Biochemist: The target is a bacterial protein with a HicB-like antitoxin domain: MKYEMIIYWSEDDQAFIVEVPDLPGCISDGATYEEAVRNAQEAMAAWIEVARELGREIPQPTTRLLSA

The starting binder is a nanobody: QVQLQESGGGLVQPGSSLRLSCAASGFEFTVYDMHWVRQAPGKGPEWVSIIRGRSGDTNYATSVKGRFSISRDNPSKTLYLQMNSLRPEDSAVYYCARPLFMDVDYENVDLKYYYRGQGTQVTVSS

Backbone model:
């Protein structure tokens, strides 16, 4: 999967949070970067499986260009 | 692993109150929206209520609005449903539920898209 992940520390939740902007509502948490990312991969897979089962369109990953 | 365990159900008379509890573990409770969903015998699941993880905002199905109150205690990782003025049509198994991902449309209730416990039976009989 080639979706962007935004990873940040949340003081309110005392956890690392991963959001997947291209998959609305796809979010995970973890005590470490590694755990949060692993959980995000599982959440993305679940999101896509549910979307397929409901016949919803699966968004394409956003392409980012490097600034020179 | 996500675990949810409901308790507090029982057999009561119409007009009675009950308070359901749900113990949560295996995820950062404060992050996630939490729901109550109920299912009567021979019927599909019915969404009851939501409490948002971030804002704490609540919403209710019209059939229970004004009678039921959802709350959460983040330090103890516990979700509650206070049910007042119970009616026979409230009889169901009640599930504490966390959606697989946020922004699940509560109007499209299918229990396979939620983590949930075994449920707790509420029976309201005259």
């Amino acid at each position: 999967m080639k979706y962007e992940m935004i990873i940040y520390w949340s003081e309110d939740d005392q956890a690392f949070i991963v959001e997947v902007p291209d998959l609305p509502g796809c979010i995970s948490d973890g005590a470490t970067y590694e755990e949060a990312v692993r959980n995000a991969q599982e959440a993305m897979a679940a999101w896509i499986e549910v979307a397929r089962e409901l016949g919803r369109e699966i968004p394409q990953p956003t392409t980012r260009l490097l600034s020179a | 692993q996500v675990q949810l365990q409901e308790s507090g159900g029982g057999l009561v008379q119409p007009g009675s109150s009950l308070r359901l509890s749900c113990a949560a573990s295996g995820f950062e409770f404060t992050v996630y929206d939490m729901h109550w969903v109920r299912q009567a015998p021979g019927k599909g699941p019915e969404w009851v209520s939501i409490i948002r993880g971030r804002s704490g905002d609540t919403n209710y199905a019209t059939s229970v609005k004004g009678r039921f109150s959802i709350s959460r205690d983040n330090p103890s990782k516990t979700l509650y449903l206070q049910m007042n003025s119970l009616r026979p049509e409230d009889s169901a198994v009640y599930y504490c539920a966390r959606p697989l991902f946020m922004d699940v449309d509560y109007e499209n209730v299918d229990l396979k898209y939620y983590y949930r416990g075994q449920g707790t039976q509420v029976t309201v009989s005259s």

How does it sit on the target?

Structural biologist: Its CDR1 loop lies against target loop residue D13 and the strands carrying target I17 and D29. CDR3 reaches target G25 and I27 and the helix bearing target W47, V50 and E53. Numbering is sequential along each chain, and residues are the binder's unless marked as the target's. All structures and outcomes here are computed predictions about the interface, not measurements.

Biochemist: The first round is E28->A. E28 rests against target D13, A15 and D29, with a backbone hydrogen bond to that D29. Should I worry about binding?

Structural biologist: No, predicted binding improves greatly, and this becomes the working design. A28 keeps the backbone bond and touches both target aspartates. The F29 and T30 backbones gain bonds to target D13, although R54 loses its salt bridge there. Removing a negative charge beside two others probably relieves repulsion.

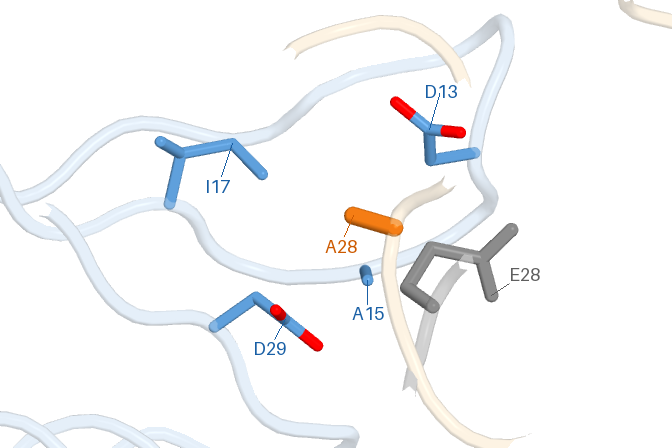
E28->A, with the old side chain gray, the new one orange, and target D13, A15, I17 and D29 blue. Here and below, any dashes link polar atoms that lie close in one sampled model; a bond that most other predictions lack is treated as absent in the text.

Biochemist: F29 now bonds to target D13 through its backbone. Does F29->R tend to improve or spoil binding?

Structural biologist: It is predicted to spoil it. R29 keeps that bond, but V31 loses contact with target I27. The phenyl ring may help shape the loop, though the contacts don't establish that.

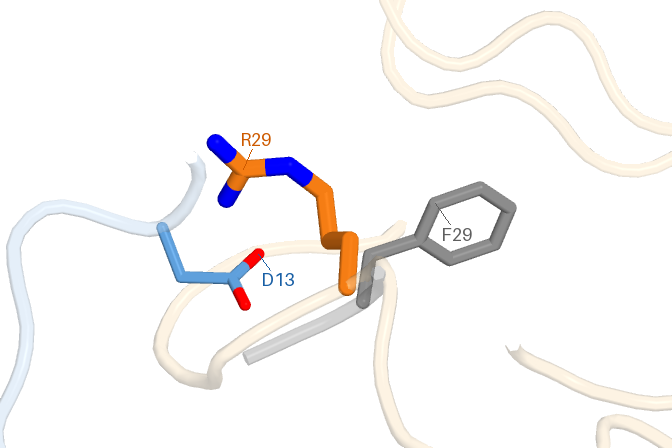
F29->R beside target D13.

Biochemist: Y32 lies against target I27 and hydrogen-bonds to target D29. Is Y32->A neutral?

Structural biologist: No, it is predicted to be very detrimental. No reliable bound arrangement emerges, presumably because alanine replaces neither the ring's surface nor its hydroxyl.

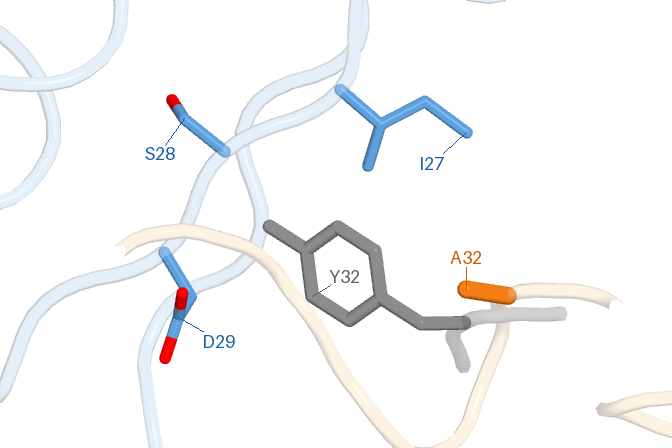
Y32->A beside target I27, S28 and D29.

Biochemist: Next come A28->G, M102->D and K112->R together. A28 touches target D13 and D29, M102 touches target G25 and I27, and K112 forms a salt bridge with target E53. True or false: affinity rises.

Structural biologist: False; predicted affinity falls. R112 keeps the bridge, but G28 retains only its backbone bond, and D102 loses both target I27 and a backbone bond with target G25. Reduced packing may be responsible, but no single substitution can be blamed.

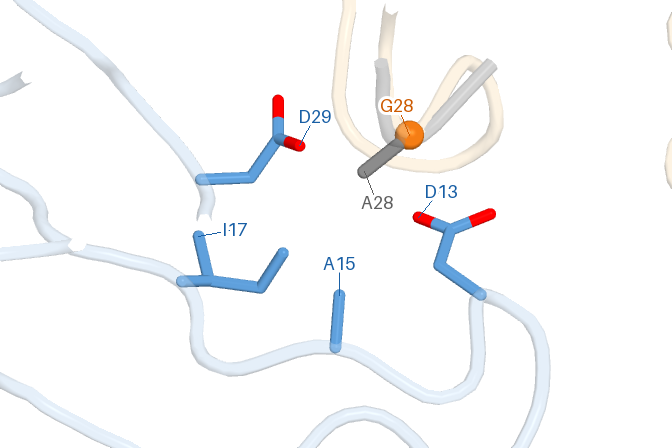
A28->G beside target D13, A15, I17 and D29.

Biochemist: Take A28->Y, Y32->F and K112->Y, where the old residues meet target D13 and D29, target I27 and D29, and target E53, respectively. Would recognition suffer?

Structural biologist: Yes, severely in the prediction, which cannot place the binder with confidence. Crowding at 28, the missing hydroxyl at 32 or the lost charge at 112 could each contribute.

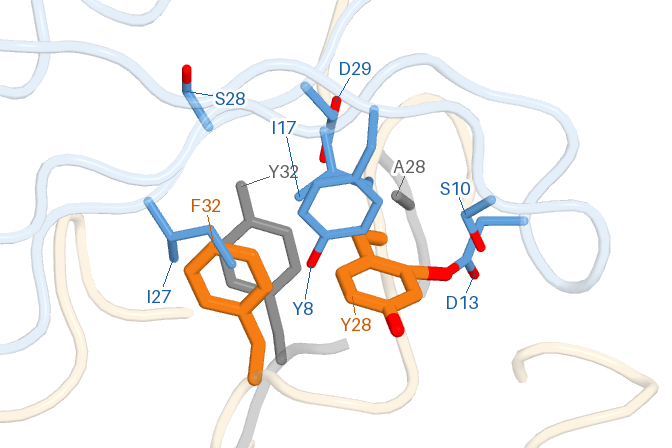
A28->Y and Y32->F near target D13, I17, I27 and D29.

Biochemist: M102 pairs backbones with target G25 and lies against target G25 and I27. Might M102->Q wreck binding?

Structural biologist: No, it is predicted to enhance it, and Q102 joins A28 in the working design. Glutamine keeps those contacts, and D103 settles against target P24 and G25, though V31 leaves target I27. A polar, uncharged side chain of similar length may suit this loop edge better.

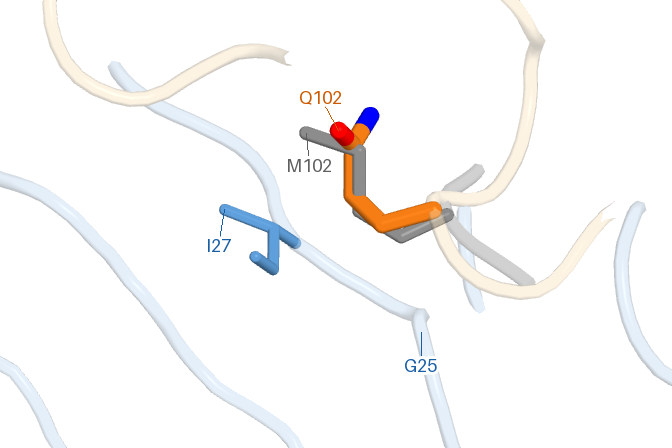
M102->Q beside target G25 and I27.

Biochemist: Y113 touches target V50 and hydrogen-bonds to target E53. Does Y113->S help or hurt?

Structural biologist: Neither, by the prediction, so Y113 stays. Serine only grazes target V50 and L54, and the binder shifts. L100 gains contacts with target W47 and V50, while Q102 loses its backbone bond to target G25. Gains and losses may cancel.

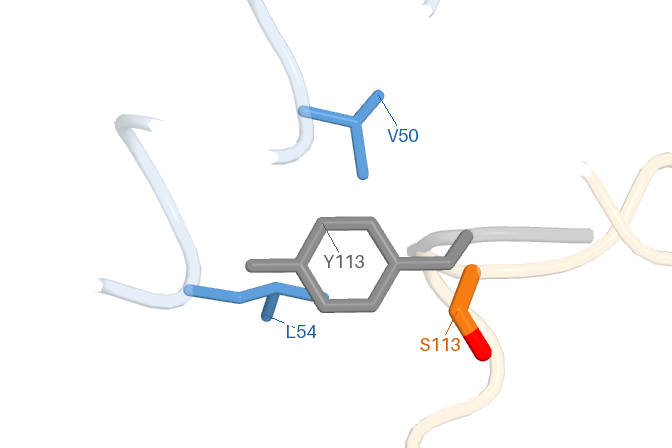
Y113->S near target V50 and L54, with the old binder laid onto the new pose.

Biochemist: T30 touches target D12 and bonds to target D13 through both backbone and side chain. Is T30->S a neutral change?

Structural biologist: Yes, it is modelled as neutral and isn't kept. Serine loses target D12 but preserves both bonds, suggesting that threonine's methyl group adds little.

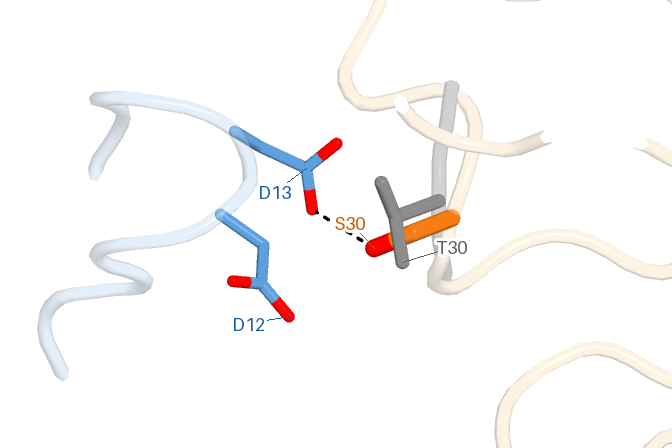
T30->S beside target D12 and D13.

Biochemist: R54 has a hydrogen bond to target Y8 and a salt bridge with target E19. True or false: R54->V boosts affinity.

Structural biologist: False; computed affinity stays about level, and R54 remains. Valine makes no lasting contact, so arginine's interactions may barely repay the cost of shedding water.

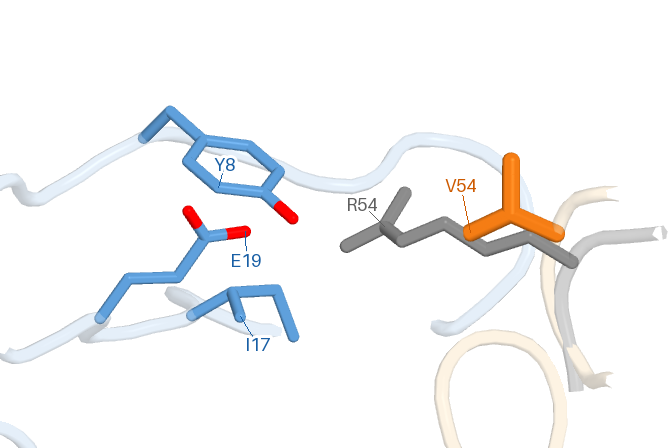
R54->V near target Y8, I17 and E19.

Biochemist: Y32->D replaces the tyrosine that meets target I27 and D29. Is it true that recognition would be impaired?

Structural biologist: True, predicted recognition is far poorer, with no dependable placement. Aspartate removes the ring and probably adds repulsion from target D29.

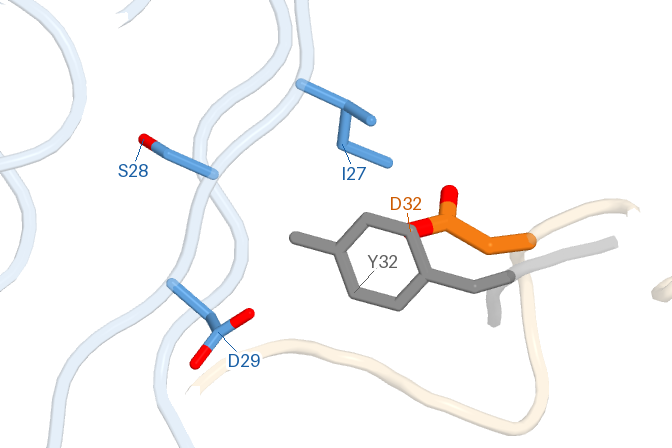
Y32->D beside target I27, S28 and D29.

Biochemist: Q102 contacts target G25 and I27. Should Q102->D worry me?

Structural biologist: Yes, binding is predicted to worsen. D102 keeps the backbone bond to target G25 but no longer reaches target I27, and D103 loses its packing and a salt bridge with target R56. Aspartate may be too short, and its charge may unsettle the neighbouring D103.

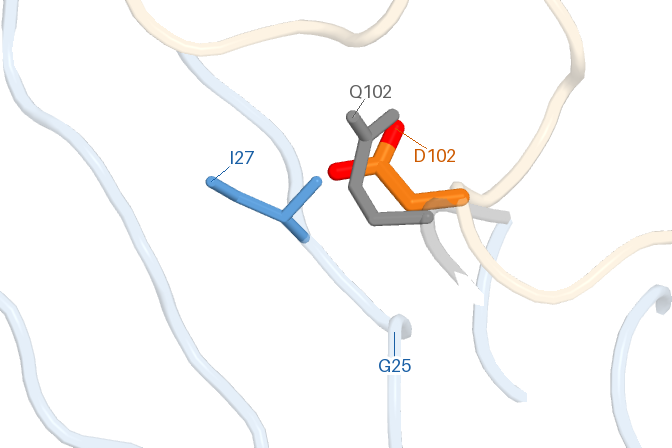
Q102->D beside target G25 and I27.

Biochemist: K112 pairs with target E53. Does the K112->R substitution on its own tend to improve or spoil binding?

Structural biologist: It seems to do neither in the model, and lysine stays. Arginine holds no steady contact here, which suggests the salt bridge contributes little.

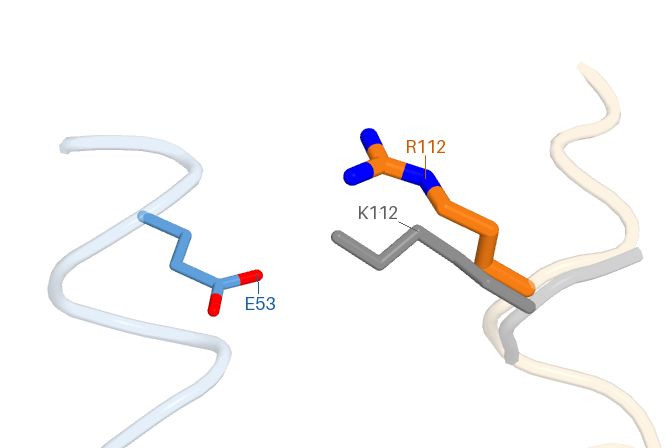
K112->R near target E53.

Biochemist: F101 nestles against target A46, W47 and V50. Does F101->E leave binding unchanged?

Structural biologist: No, the predicted loss is large. E101 still touches target W47, hydrogen-bonds to it and forms a salt bridge with target R56, but D103 loses its own bridge to that arginine. The new polar contacts apparently cannot replace a ring covering a hydrophobic helix face.

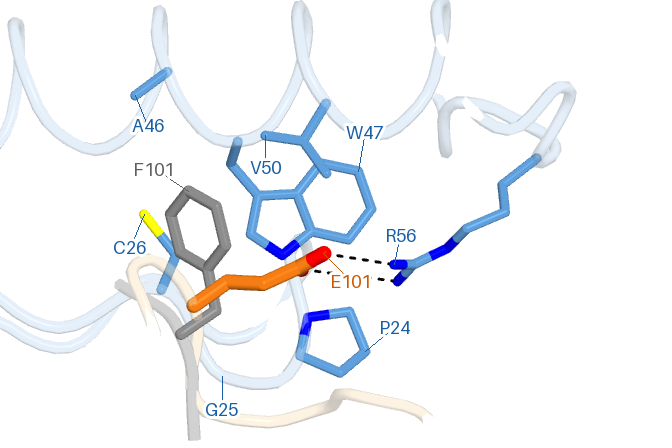
F101->E among target A46, W47, V50 and R56.

Biochemist: F101->Y adds a hydroxyl to that ring on target A46, W47 and V50. True or false: affinity goes up.

Structural biologist: False; expected affinity goes down. Y101 keeps target W47 and V50 and bonds to target R56, but loses target A46, and D103 again loses its bridge. A polar tip may compete with D103 for the arginine.

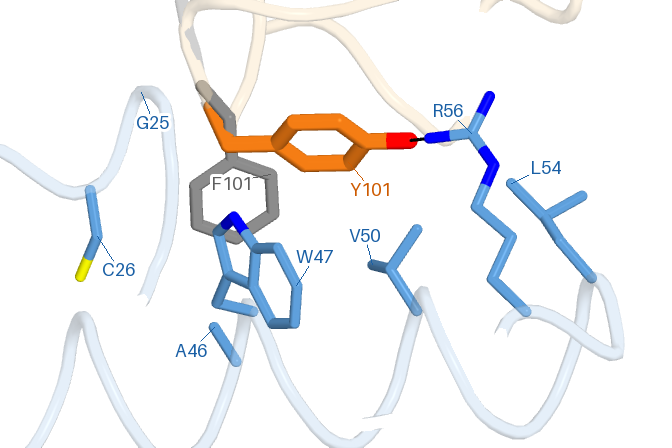
F101->Y among target A46, W47, V50 and R56.

Biochemist: Y32->S puts a small hydroxyl side chain where tyrosine meets target I27 and D29. Suppose I say it impairs recognition?

Structural biologist: The prediction agrees, by a wide margin. S32 makes no stable contact, V31 leaves target I17, and D110 comes near the like-charged target E53, although R98 gains a bridge to target D29. Serine probably lacks the reach to stand in for tyrosine.

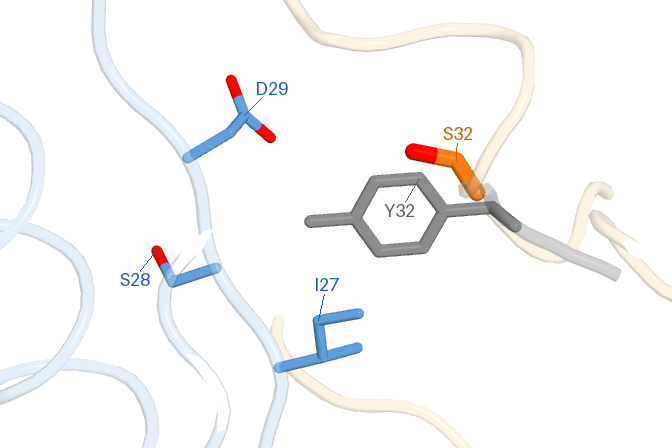
Y32->S beside target I27, S28 and D29.

Biochemist: This round combines V31->W, R54->V and F101->I. V31 touches target I17, R54 meets target Y8 and E19, and F101 covers target A46, W47 and V50. Is there cause for concern?

Structural biologist: Yes, predicted binding is much worse. W31 gains hydrogen bonds to target S10 and D13, but V54 disengages, I101 misses target A46, and T30 loses its backbone bond. Since R54->V alone is neutral, suspicion falls on the other two, without separating them.

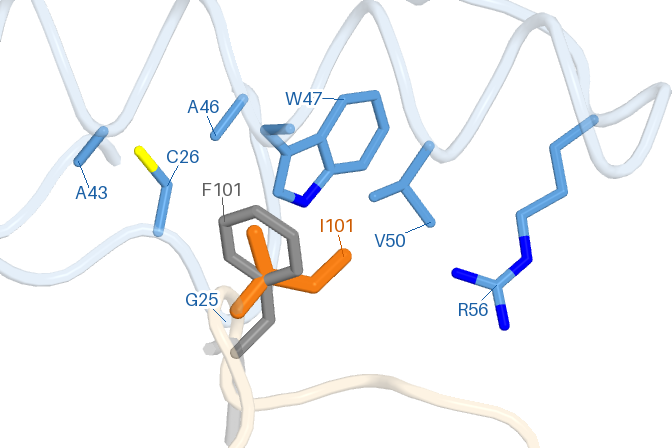
F101->I among target A43, A46, W47 and V50.

Biochemist: Y32->V puts a branched hydrophobic group where tyrosine contacts target I27 and D29. Does that improve binding or spoil it?

Structural biologist: It spoils predicted binding badly, leaving the binder's position uncertain. Hydrophobic character alone seems insufficient here.

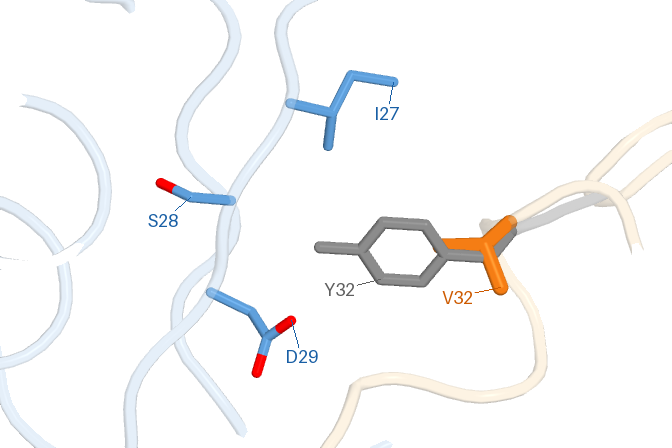
Y32->V beside target I27, S28 and D29, with the variant laid onto the earlier design's pose.

Biochemist: F29 meets target D13 only through its backbone. Is F29->N neutral?

Structural biologist: No, it is computed to be detrimental. N29 loses the bond and only brushes target D13, while D103 slips off target G25. A change in loop shape is a possible cause.

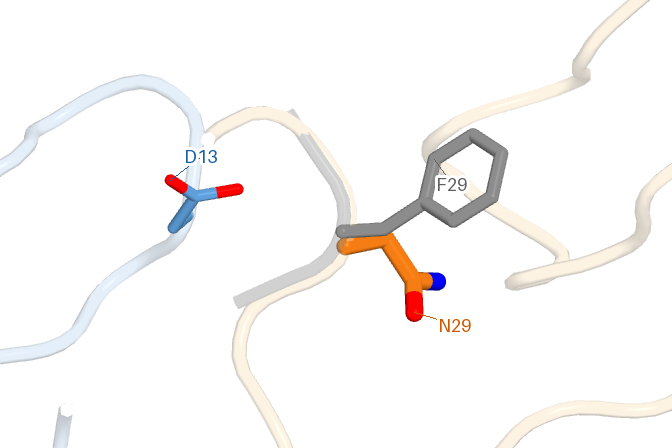
F29->N beside target D13.

Biochemist: Now take F27->S, F29->D and Y113->T. F27 grazes target D29, F29 bonds to target D13, and Y113 meets target V50 and E53. True or false: together they raise affinity.

Structural biologist: True, predicted affinity rises, and all three enter the working design. The binder shifts, with S27 gaining a backbone bond to target D29 and touching target G30. Binder D29 keeps the bond to target D13, while T113 only skims target L54. V31 and Y32 add bonds to target D13 and D29, respectively, as Q102 leaves target G25 and F101 leaves target A46. A closer CDR1 fit may explain the gain, but no substitution earns the credit alone.

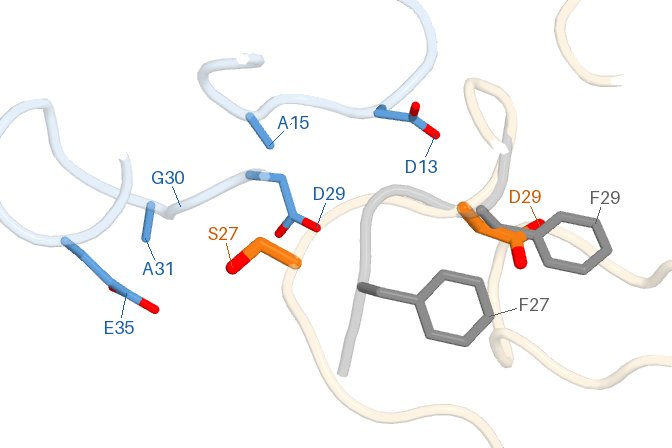
F27->S and F29->D near target D13, A15, D29 and G30.

Biochemist: Which design comes out best overall?

Structural biologist: That one, carrying F27->S, E28->A, F29->D, M102->Q and Y113->T. It is predicted to bind far better than the start, with a confidently modelled interface.

Its sequence is: QVQLQESGGGLVQPGSSLRLSCAASGSADTVYDMHWVRQAPGKGPEWVSIIRGRSGDTNYATSVKGRFSISRDNPSKTLYLQMNSLRPEDSAVYYCARPLFQDVDYENVDLKTYYRGQGTQVTVSS

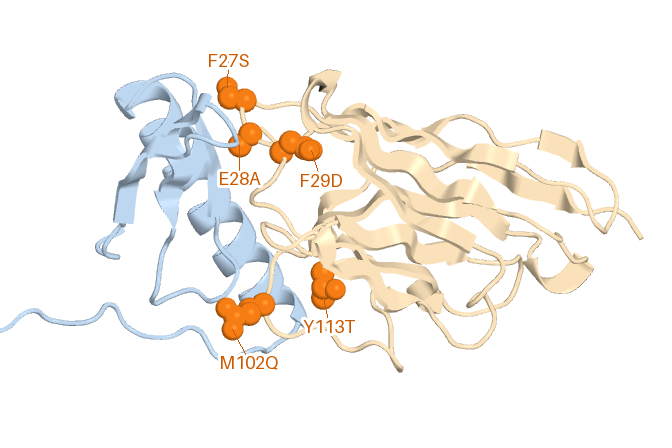
The whole final complex, with the target pale blue, the binder pale orange and side chains that differ from the start as orange spheres.

Biochemist: So what does this target want from a binder?

Structural biologist: The predictions favor two aromatic anchors: Y32, with its ring on target I27 and its hydroxyl at target D29, and F101, with a nonpolar ring on target W47 and V50. Residues 27 to 31 hold target D13 and D29 largely through backbone hydrogen bonds, and small, uncharged alanine suits position 28. At 102, beside the target's P24 and G25 loop, glutamine is preferred over methionine or aspartate. Position 30 accepts threonine or serine, and the side-chain contacts at 54, 112 and 113 appear dispensable.

They disfavor glutamate at 28, smaller residues at 32, a charge or polar tip at 101, and aspartate at 102. Position 29 is less clear: arginine and asparagine hurt alone, while aspartate appears only within a favorable combination. Charge therefore seems best judged site by site, and a new salt bridge is not predicted to make up for losing either aromatic anchor.